The target was the phosphohistidine phosphatase SixA, or possibly one domain of it, from an unclassified member of the Elusimicrobiota. Its sequence was: MHQNRQNARHGPDQGYDLVFLRHGHALSTGEAGVLRDCDRPLSERGAAQARKTAIRLKQAGFLPELIIASPFSRAATTADIAAEIFPGARRLGSAALSDGDAAGVLKLLAGAALRPGAGLLLVGHQPLLGFLAGRVMIREAFPLAPAGFVRINTNSDGFAPDPAATLTEFYTPAGNIF

The binding site lay mostly on loops toward the target's C-terminus. The starting design was a 70-residue minibinder with the sequence: QNPFSSAEIRKIIAKMRKEIENMMAEGADPEEIEEAKEYKMQILEFLEKQNKKLDEEDRILMEEMMEYLQ

In silico complex, binder last:
Amino acid sequence: MHQNRQNARHGPDQGYDLVFLRHGHALSTGEAGVLRDCDRPLSERGAAQARKTAIRLKQAGFLPELIIASPFSRAATTADIAAEIFPGARRLGSAALSDGDAAGVLKLLAGAALRPGAGLLLVGHQPLLGFLAGRVMIREAFPLAPAGFVRINTNSDGFAPDPAATLTEFYTPAGNIF
Amino acid sequence: QNPFSSAEIRKIIAKMRKEIENMMAEGADPEEIEEAKEYKMQILEFLEKQNKKLDEEDRILMEEMMEYLQ
Repeated sequence: MHQNRQNARHGPDQGYDLVFLRHGHALSTGEAGVLRDCDRPLSERGAAQARKTAIRLKQAGFLPELIIASPFSRAATTADIAAEIFPGARRLGSAALSDGDAAGVLKLLAGAALRPGAGLLLVGHQPLLGFLAGRVMIREAFPLAPAGFVRINTNSDGFAPDPAATLTEFYTPAGNIF
Repeated sequence: QNPFSSAEIRKIIAKMRKEIENMMAEGADPEEIEEAKEYKMQILEFLEKQNKKLDEEDRILMEEMMEYLQ
């Protein structure tokens, strides 16, 4: 265990508040008339899902300092919708989320200099998001529905496995799993 | 560490039924209902993997819910 000051400040109320959000429903390439998967747009249904989910997070007291999104159109648009609900959050894009690059996401977080107790919203794709959430919780990879999320409180600032991490919410637009 | 308790499993299963019933009552599209059922099946499979030491009552509850979702 790391022995710097970051490891000394903690109760669950003051841990990092992490949300792993899968993008909303997206049109296929054929439906949208686009050539590349990365250009598949969020559908009208997907946009409604994303808005409902972001409002749910706000009502639950979530307040992100930082929103990081995959650059794929459907994820970026999901993050744009979330940013309308959370206008004070900083915004970043990362290809690590679209590339399935867990190490890249972890490195990005190490460099993000989040404040103690910060909220973080990651917007991306399966299976990477479920894997990262499972890693922090020391559980199996979480199944995420479109615009569904896992919300975790952890004292670990690097997505490291944390035996004391708590699952705050496991949600789909159809309703909470928890 | 961190397996779901029997109480948590029962709460999850009860919510699954209620959510499907609510979707039907609200007139959700059949496609959305089928997607929700498929996802809830994935959740049950996840719970089985996570909690390999389920007691018999919890196994029966999960089996009954899997039947309902089909």

The binder's N-terminal loop and first two helices faced target residues M137–A145 and L167–F178, along with R45 on a target helix. In each round, a script mutated the best design so far, called the incumbent. All structures and effects described here were predicted by computation, and none was tested in the laboratory.

Round 1 introduced E35→L in the binder's second helix, where the glutamate formed a salt bridge with target R45. Against the target, the variant was predicted to perform worse than the incumbent. It could not be placed reliably in the complex, but leucine has no charge to offer arginine, so loss of the salt bridge was the likely cause.

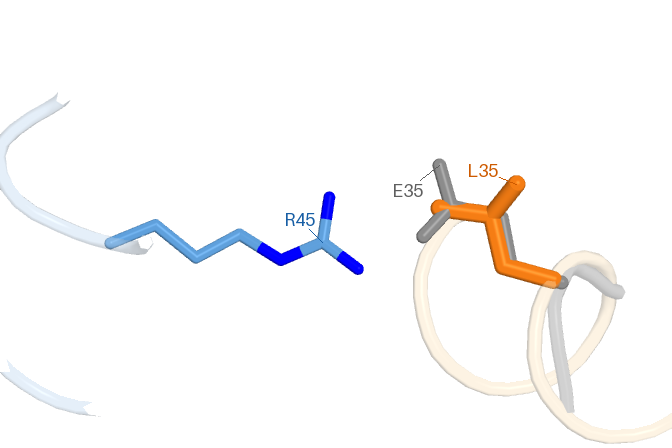
Binder mutation E35→L beside target R45, with the old side chain in gray, the new one in orange and target residues in blue. These views use one predicted model apiece and draw its polar contacts as dashes; the discussion ignores those that don't recur across predictions.

Round 2 tested Y39→T in the same helix. The tyrosine hydrogen-bonded to the backbone of target P143 and rested against P143, L144, A145, T172 and I177. The mutation tended to leave predicted binding alone, and the incumbent stayed. Threonine contacted target T172 and A174 in a shifted pose. Binder P3, F4 and E8 found new contacts while N2, E8 and I12 lost old ones, so gains and losses may have balanced.

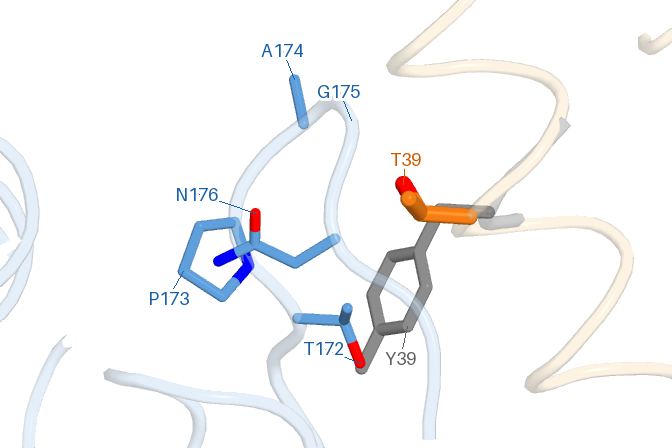
Binder mutation Y39→T with target residues T172 through N176.

In round 3, the binder was altered by E35→Q, again replacing a salt-bridge partner of target R45. Its modelled grip was thereby loosened, and no dependable pose emerged. Glutamine keeps roughly the size and polarity of glutamate, so this result and the leucine result together pointed to the negative charge as the useful feature.

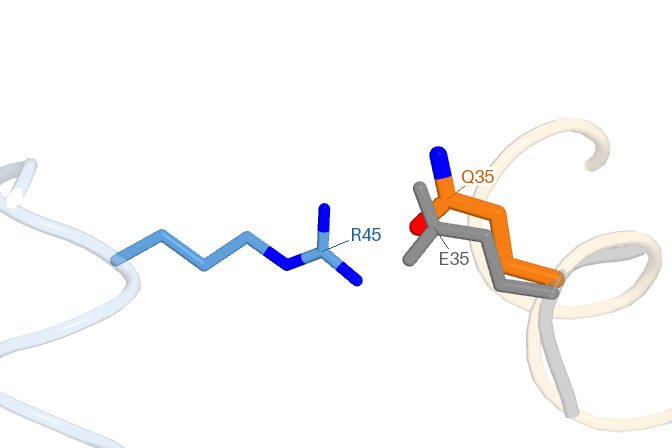
Binder mutation E35→Q beside target R45.

Round 4 combined I43→Y and F46→N in the second helix. I43 lay against target P143, F170 and I177, while F46 covered target E140 through P143. The expected effect on affinity was detrimental, and the new contacts were uncertain. Tyrosine may have crowded a nonpolar patch, or asparagine may have lacked the broad surface of the phenyl ring, but the two effects could not be separated.

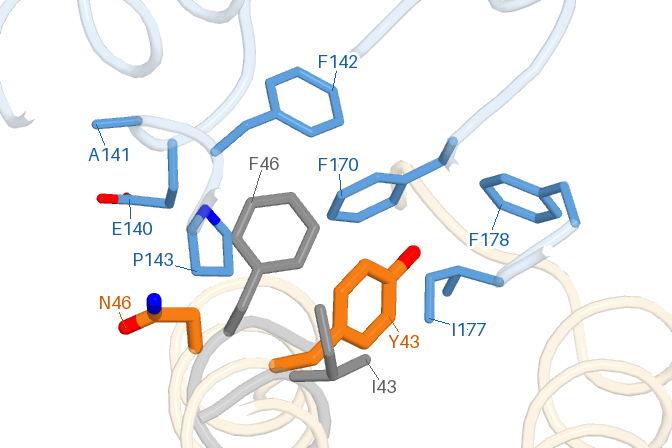
Binder mutations I43→Y and F46→N with target E140–P143, F170, I177 and F178.

Round 5 made E32→K, at another second-helix glutamate that formed a salt bridge with target R45. In the prediction, this variant performed worse than the incumbent. Its position on the target was unresolved, although reversing the charge probably turned attraction to the arginine into repulsion.

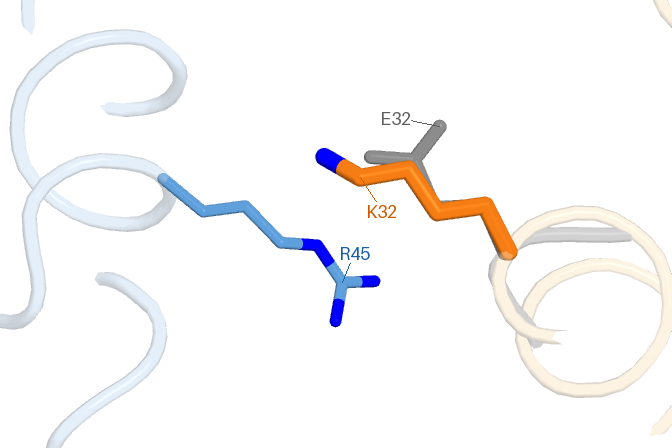
Binder mutation E32→K beside target R45.

Round 6 paired Q1→V in the N-terminal loop with F46→H. Q1 only grazed target I138 and P163, whereas F46 lay along target E140–P143. The pair tended to worsen computed binding and gave no trustworthy pose. Because F46 had much more contact to lose, its replacement by a smaller, more polar ring was the likelier cause, though this was not tested alone.

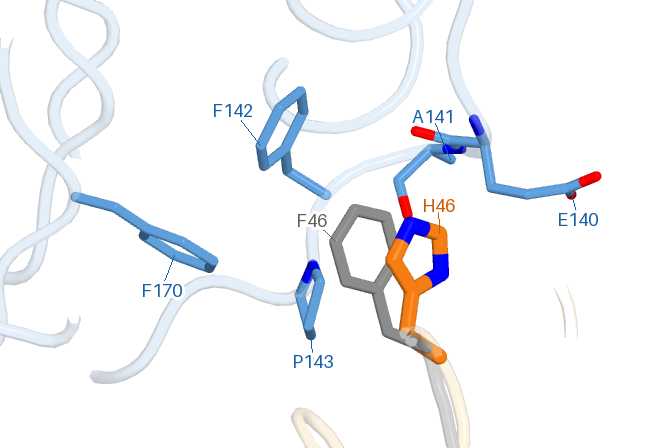
Binder mutation F46→H with target E140–P143 and F170.

In round 7, the second helix was altered by Q50→L. The glutamine leaned on target R139 and hydrogen-bonded to the backbone of E140. The binder's predicted hold on the target weakened. Where the leucine sat was unclear, but its side chain cannot form that hydrogen bond, which suggested a need for a polar group here.

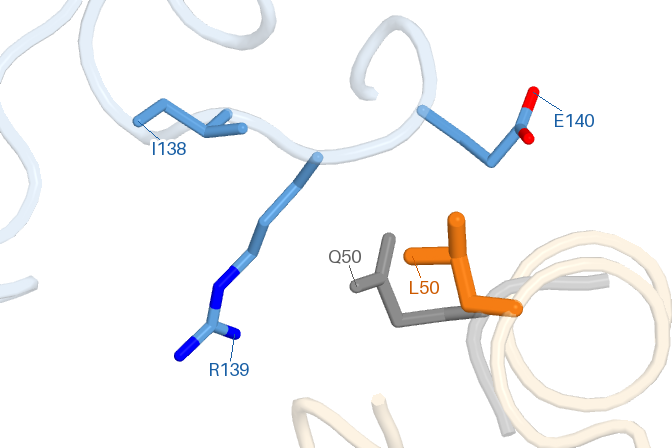
Binder mutation Q50→L with target I138, R139 and E140.

Round 8 brought together E35→T and Y39→L, replacing a partner of target R45 and the ring that touched target P143–A145, T172 and I177. The computed effect on affinity was unfavorable, with no reliable placement. Losing the charge at position 35 could have been enough, judging from earlier rounds, so the leucine's own effect remained unknown.

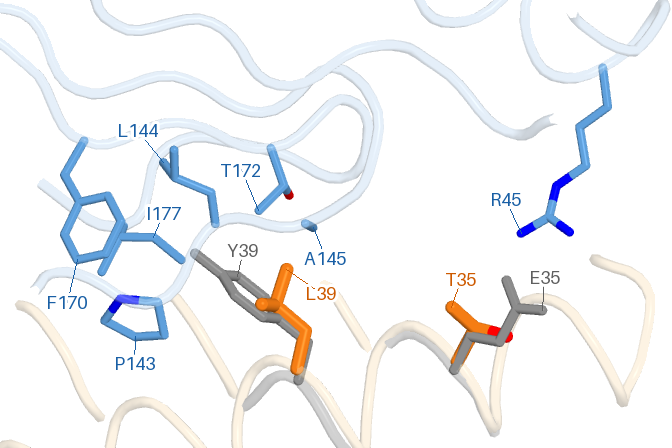
Binder mutations E35→T and Y39→L with target R45, P143–A145, F170, T172 and I177.

Round 9 tried Y39→H, exchanging the tyrosine that hydrogen-bonded to the backbone of target P143 and covered its neighbors. The variant was predicted to perform better than the incumbent and took its place. Histidine hydrogen-bonded to the backbones of both P143 and A145 and rested on A145. The compact polar ring seemed to suit this stretch of backbone, enough to outweigh the loss of binder N2's hydrogen bond to target M137 and of binder I43's contacts with target P143 and F170.

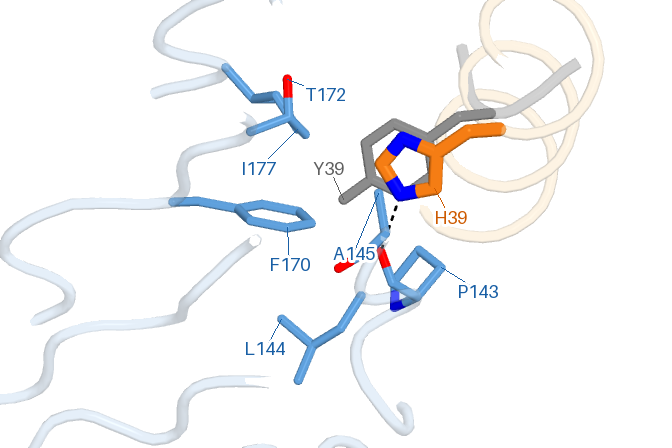
Binder mutation Y39→H with target P143–A145, F170, T172 and I177.

Round 10 applied F46→M and L47→I to the second helix. F46 still spanned target E140–P143, while L47 had no consistent contact with the target. The pair greatly worsened predicted binding and left the pose undetermined. Flexible methionine may have been a poor substitute for a flat ring, though β-branched isoleucine could also have disturbed the helix.

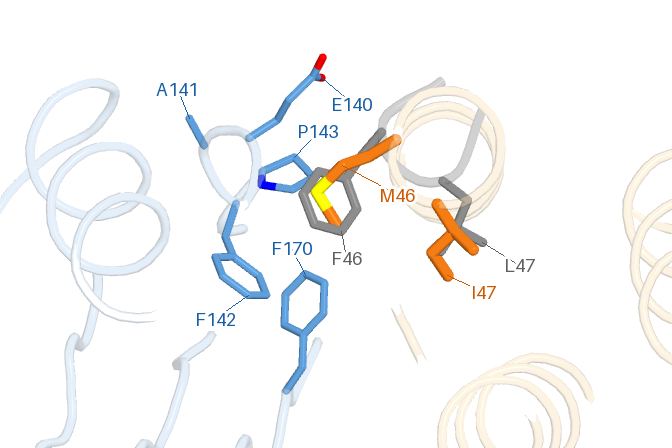
Binder mutations F46→M and L47→I with target E140–P143 and F170.

In round 11, the binder was altered by N2→K in the N-terminal loop and E19→N in the first helix. The backbone of N2 hydrogen-bonded to target R139, and E19 just brushed target A174–N176. The modelled grip was greatly tightened, and both mutations were carried forward. K2 made only glancing contact with target I138 and R139, whereas N19 settled against A174 and G175 and hydrogen-bonded to the G175 backbone. Binder H39 added contacts with target P143 and L144, and binder K15 traded a hydrogen bond to the target's N176 backbone for contact with I177. The short amide's fit offered one explanation, but neither mutation could be credited alone.

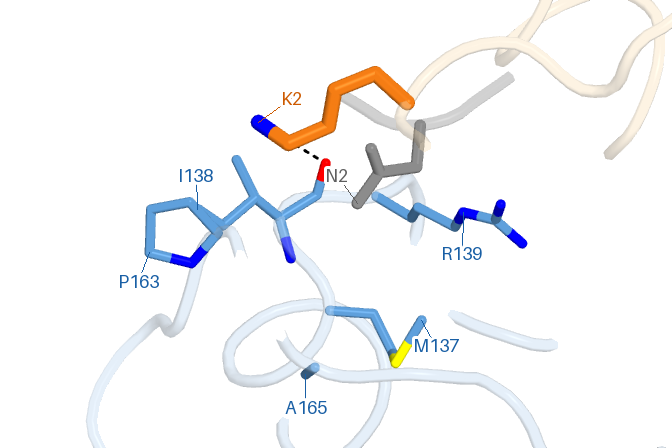
Binder mutation N2→K with target M137–R139, P163 and A165.

Round 12 introduced A36→E in the second helix, where alanine scarcely reached target A174. The expected effect on affinity was beneficial, and the variant became the incumbent. Glutamate hydrogen-bonded to target T172 and lay against A174, while binder M16 and Q42 gained contacts with target I177 and P143, respectively. The longer side chain apparently reached a hydrogen-bonding partner that a methyl group could not use.

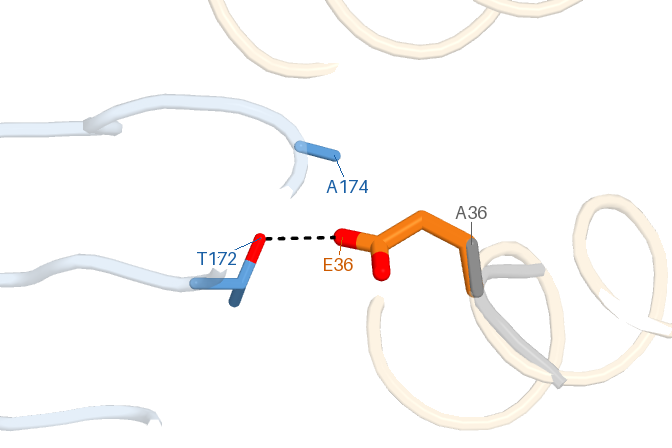
Binder mutation A36→E with target T172 and A174.

Round 13 combined Q1→K and Q50→N. Q1 lightly touched target I138–E140, while Q50 contacted R139 and E140 and hydrogen-bonded to the E140 backbone. The variant was computed to outperform the incumbent, and both mutations were kept. N50 preserved the glutamine's contacts, and K1 lay against target R139 and E140. Binder K2 gained contact with target I138 and the binder's P3 backbone hydrogen-bonded to R139, although binder F4 lost touch with target F178. A better-seated N-terminal loop may have explained the gain, to which either mutation could have contributed.

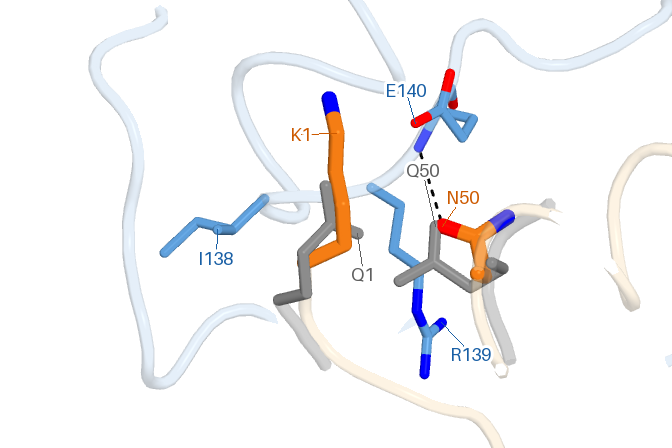
Binder mutations Q1→K and Q50→N with target I138, R139 and E140.

Round 14 tested K2→V with F46→N. By then K2 rested on target I138 and made backbone-mediated hydrogen bonds with I138, R139 and P163, while F46 covered target E140–P143. The pair made predicted binding much worse, and the complex could not be modelled with confidence. Both mutations plausibly weakened contact with the same target loop. Every variant lacking F46 had fared worse, although each also carried a second mutation.

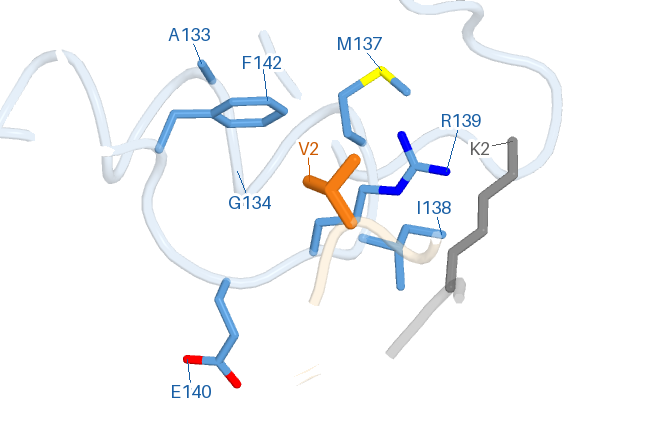
Binder mutation K2→V with target A133, G134, M137–E140 and F142.

In round 15, the first helix was altered by K15→R. The lysine hydrogen-bonded to target N176 and touched I177. The predicted grip stayed about as it was, so the incumbent was retained. Arginine lay along N176 and I177 and hydrogen-bonded to the backbone of target F178, apparently an even exchange between two long, positive side chains.

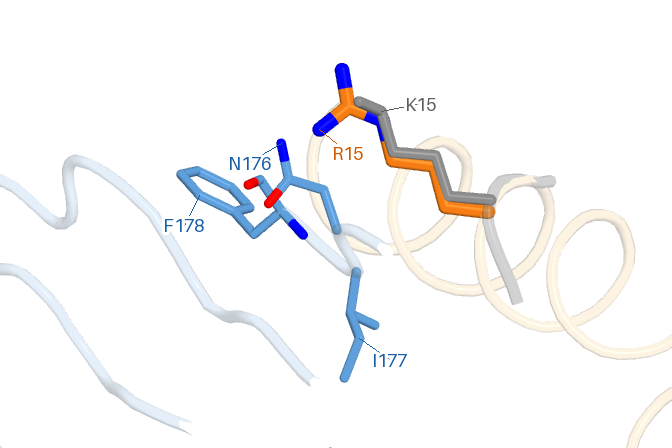
Binder mutation K15→R with target N176, I177 and F178.

The best design was the one from round 13, which carried Q1→K, N2→K, E19→N, A36→E, Y39→H and Q50→N. It had a confidently modelled interface and was predicted to bind far better than the starting design. Its sequence was: KKPFSSAEIRKIIAKMRKNIENMMAEGADPEEIEEEKEHKMQILEFLEKNNKKLDEEDRILMEEMMEYLQ

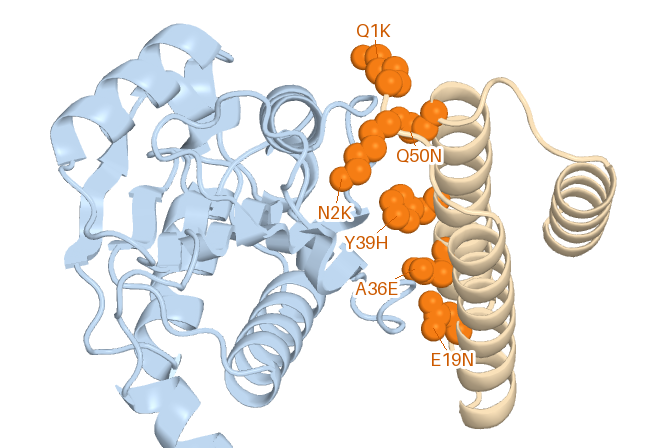
The final complex, with the target in pale blue, the binder in pale orange and the side chains that differed from the start as orange spheres.

Overall, the predictions favored a binder that hydrogen-bonded to the target's loop backbones, with charged and nonpolar contacts alongside. On the second helix, they favored glutamates at 32 and 35 for target R45, glutamate at 36 for target T172, and histidine at 39 for the target's P143–A145 backbone. Position 50 appeared to need an amide for the backbone of target E140. Paired mutations gave less direct support to phenylalanine at 46 over target E140–P143, asparagine at 19 beside target A174 and G175, and lysines at 1 and 2 along target I138–E140. Binder I12 and I43 supplied nonpolar contact around target I177, and position 15 accepted lysine or arginine. The predictions argued against neutralizing or reversing the charges facing R45, putting a nonpolar side chain such as leucine at 50, or giving up the phenyl ring at 46.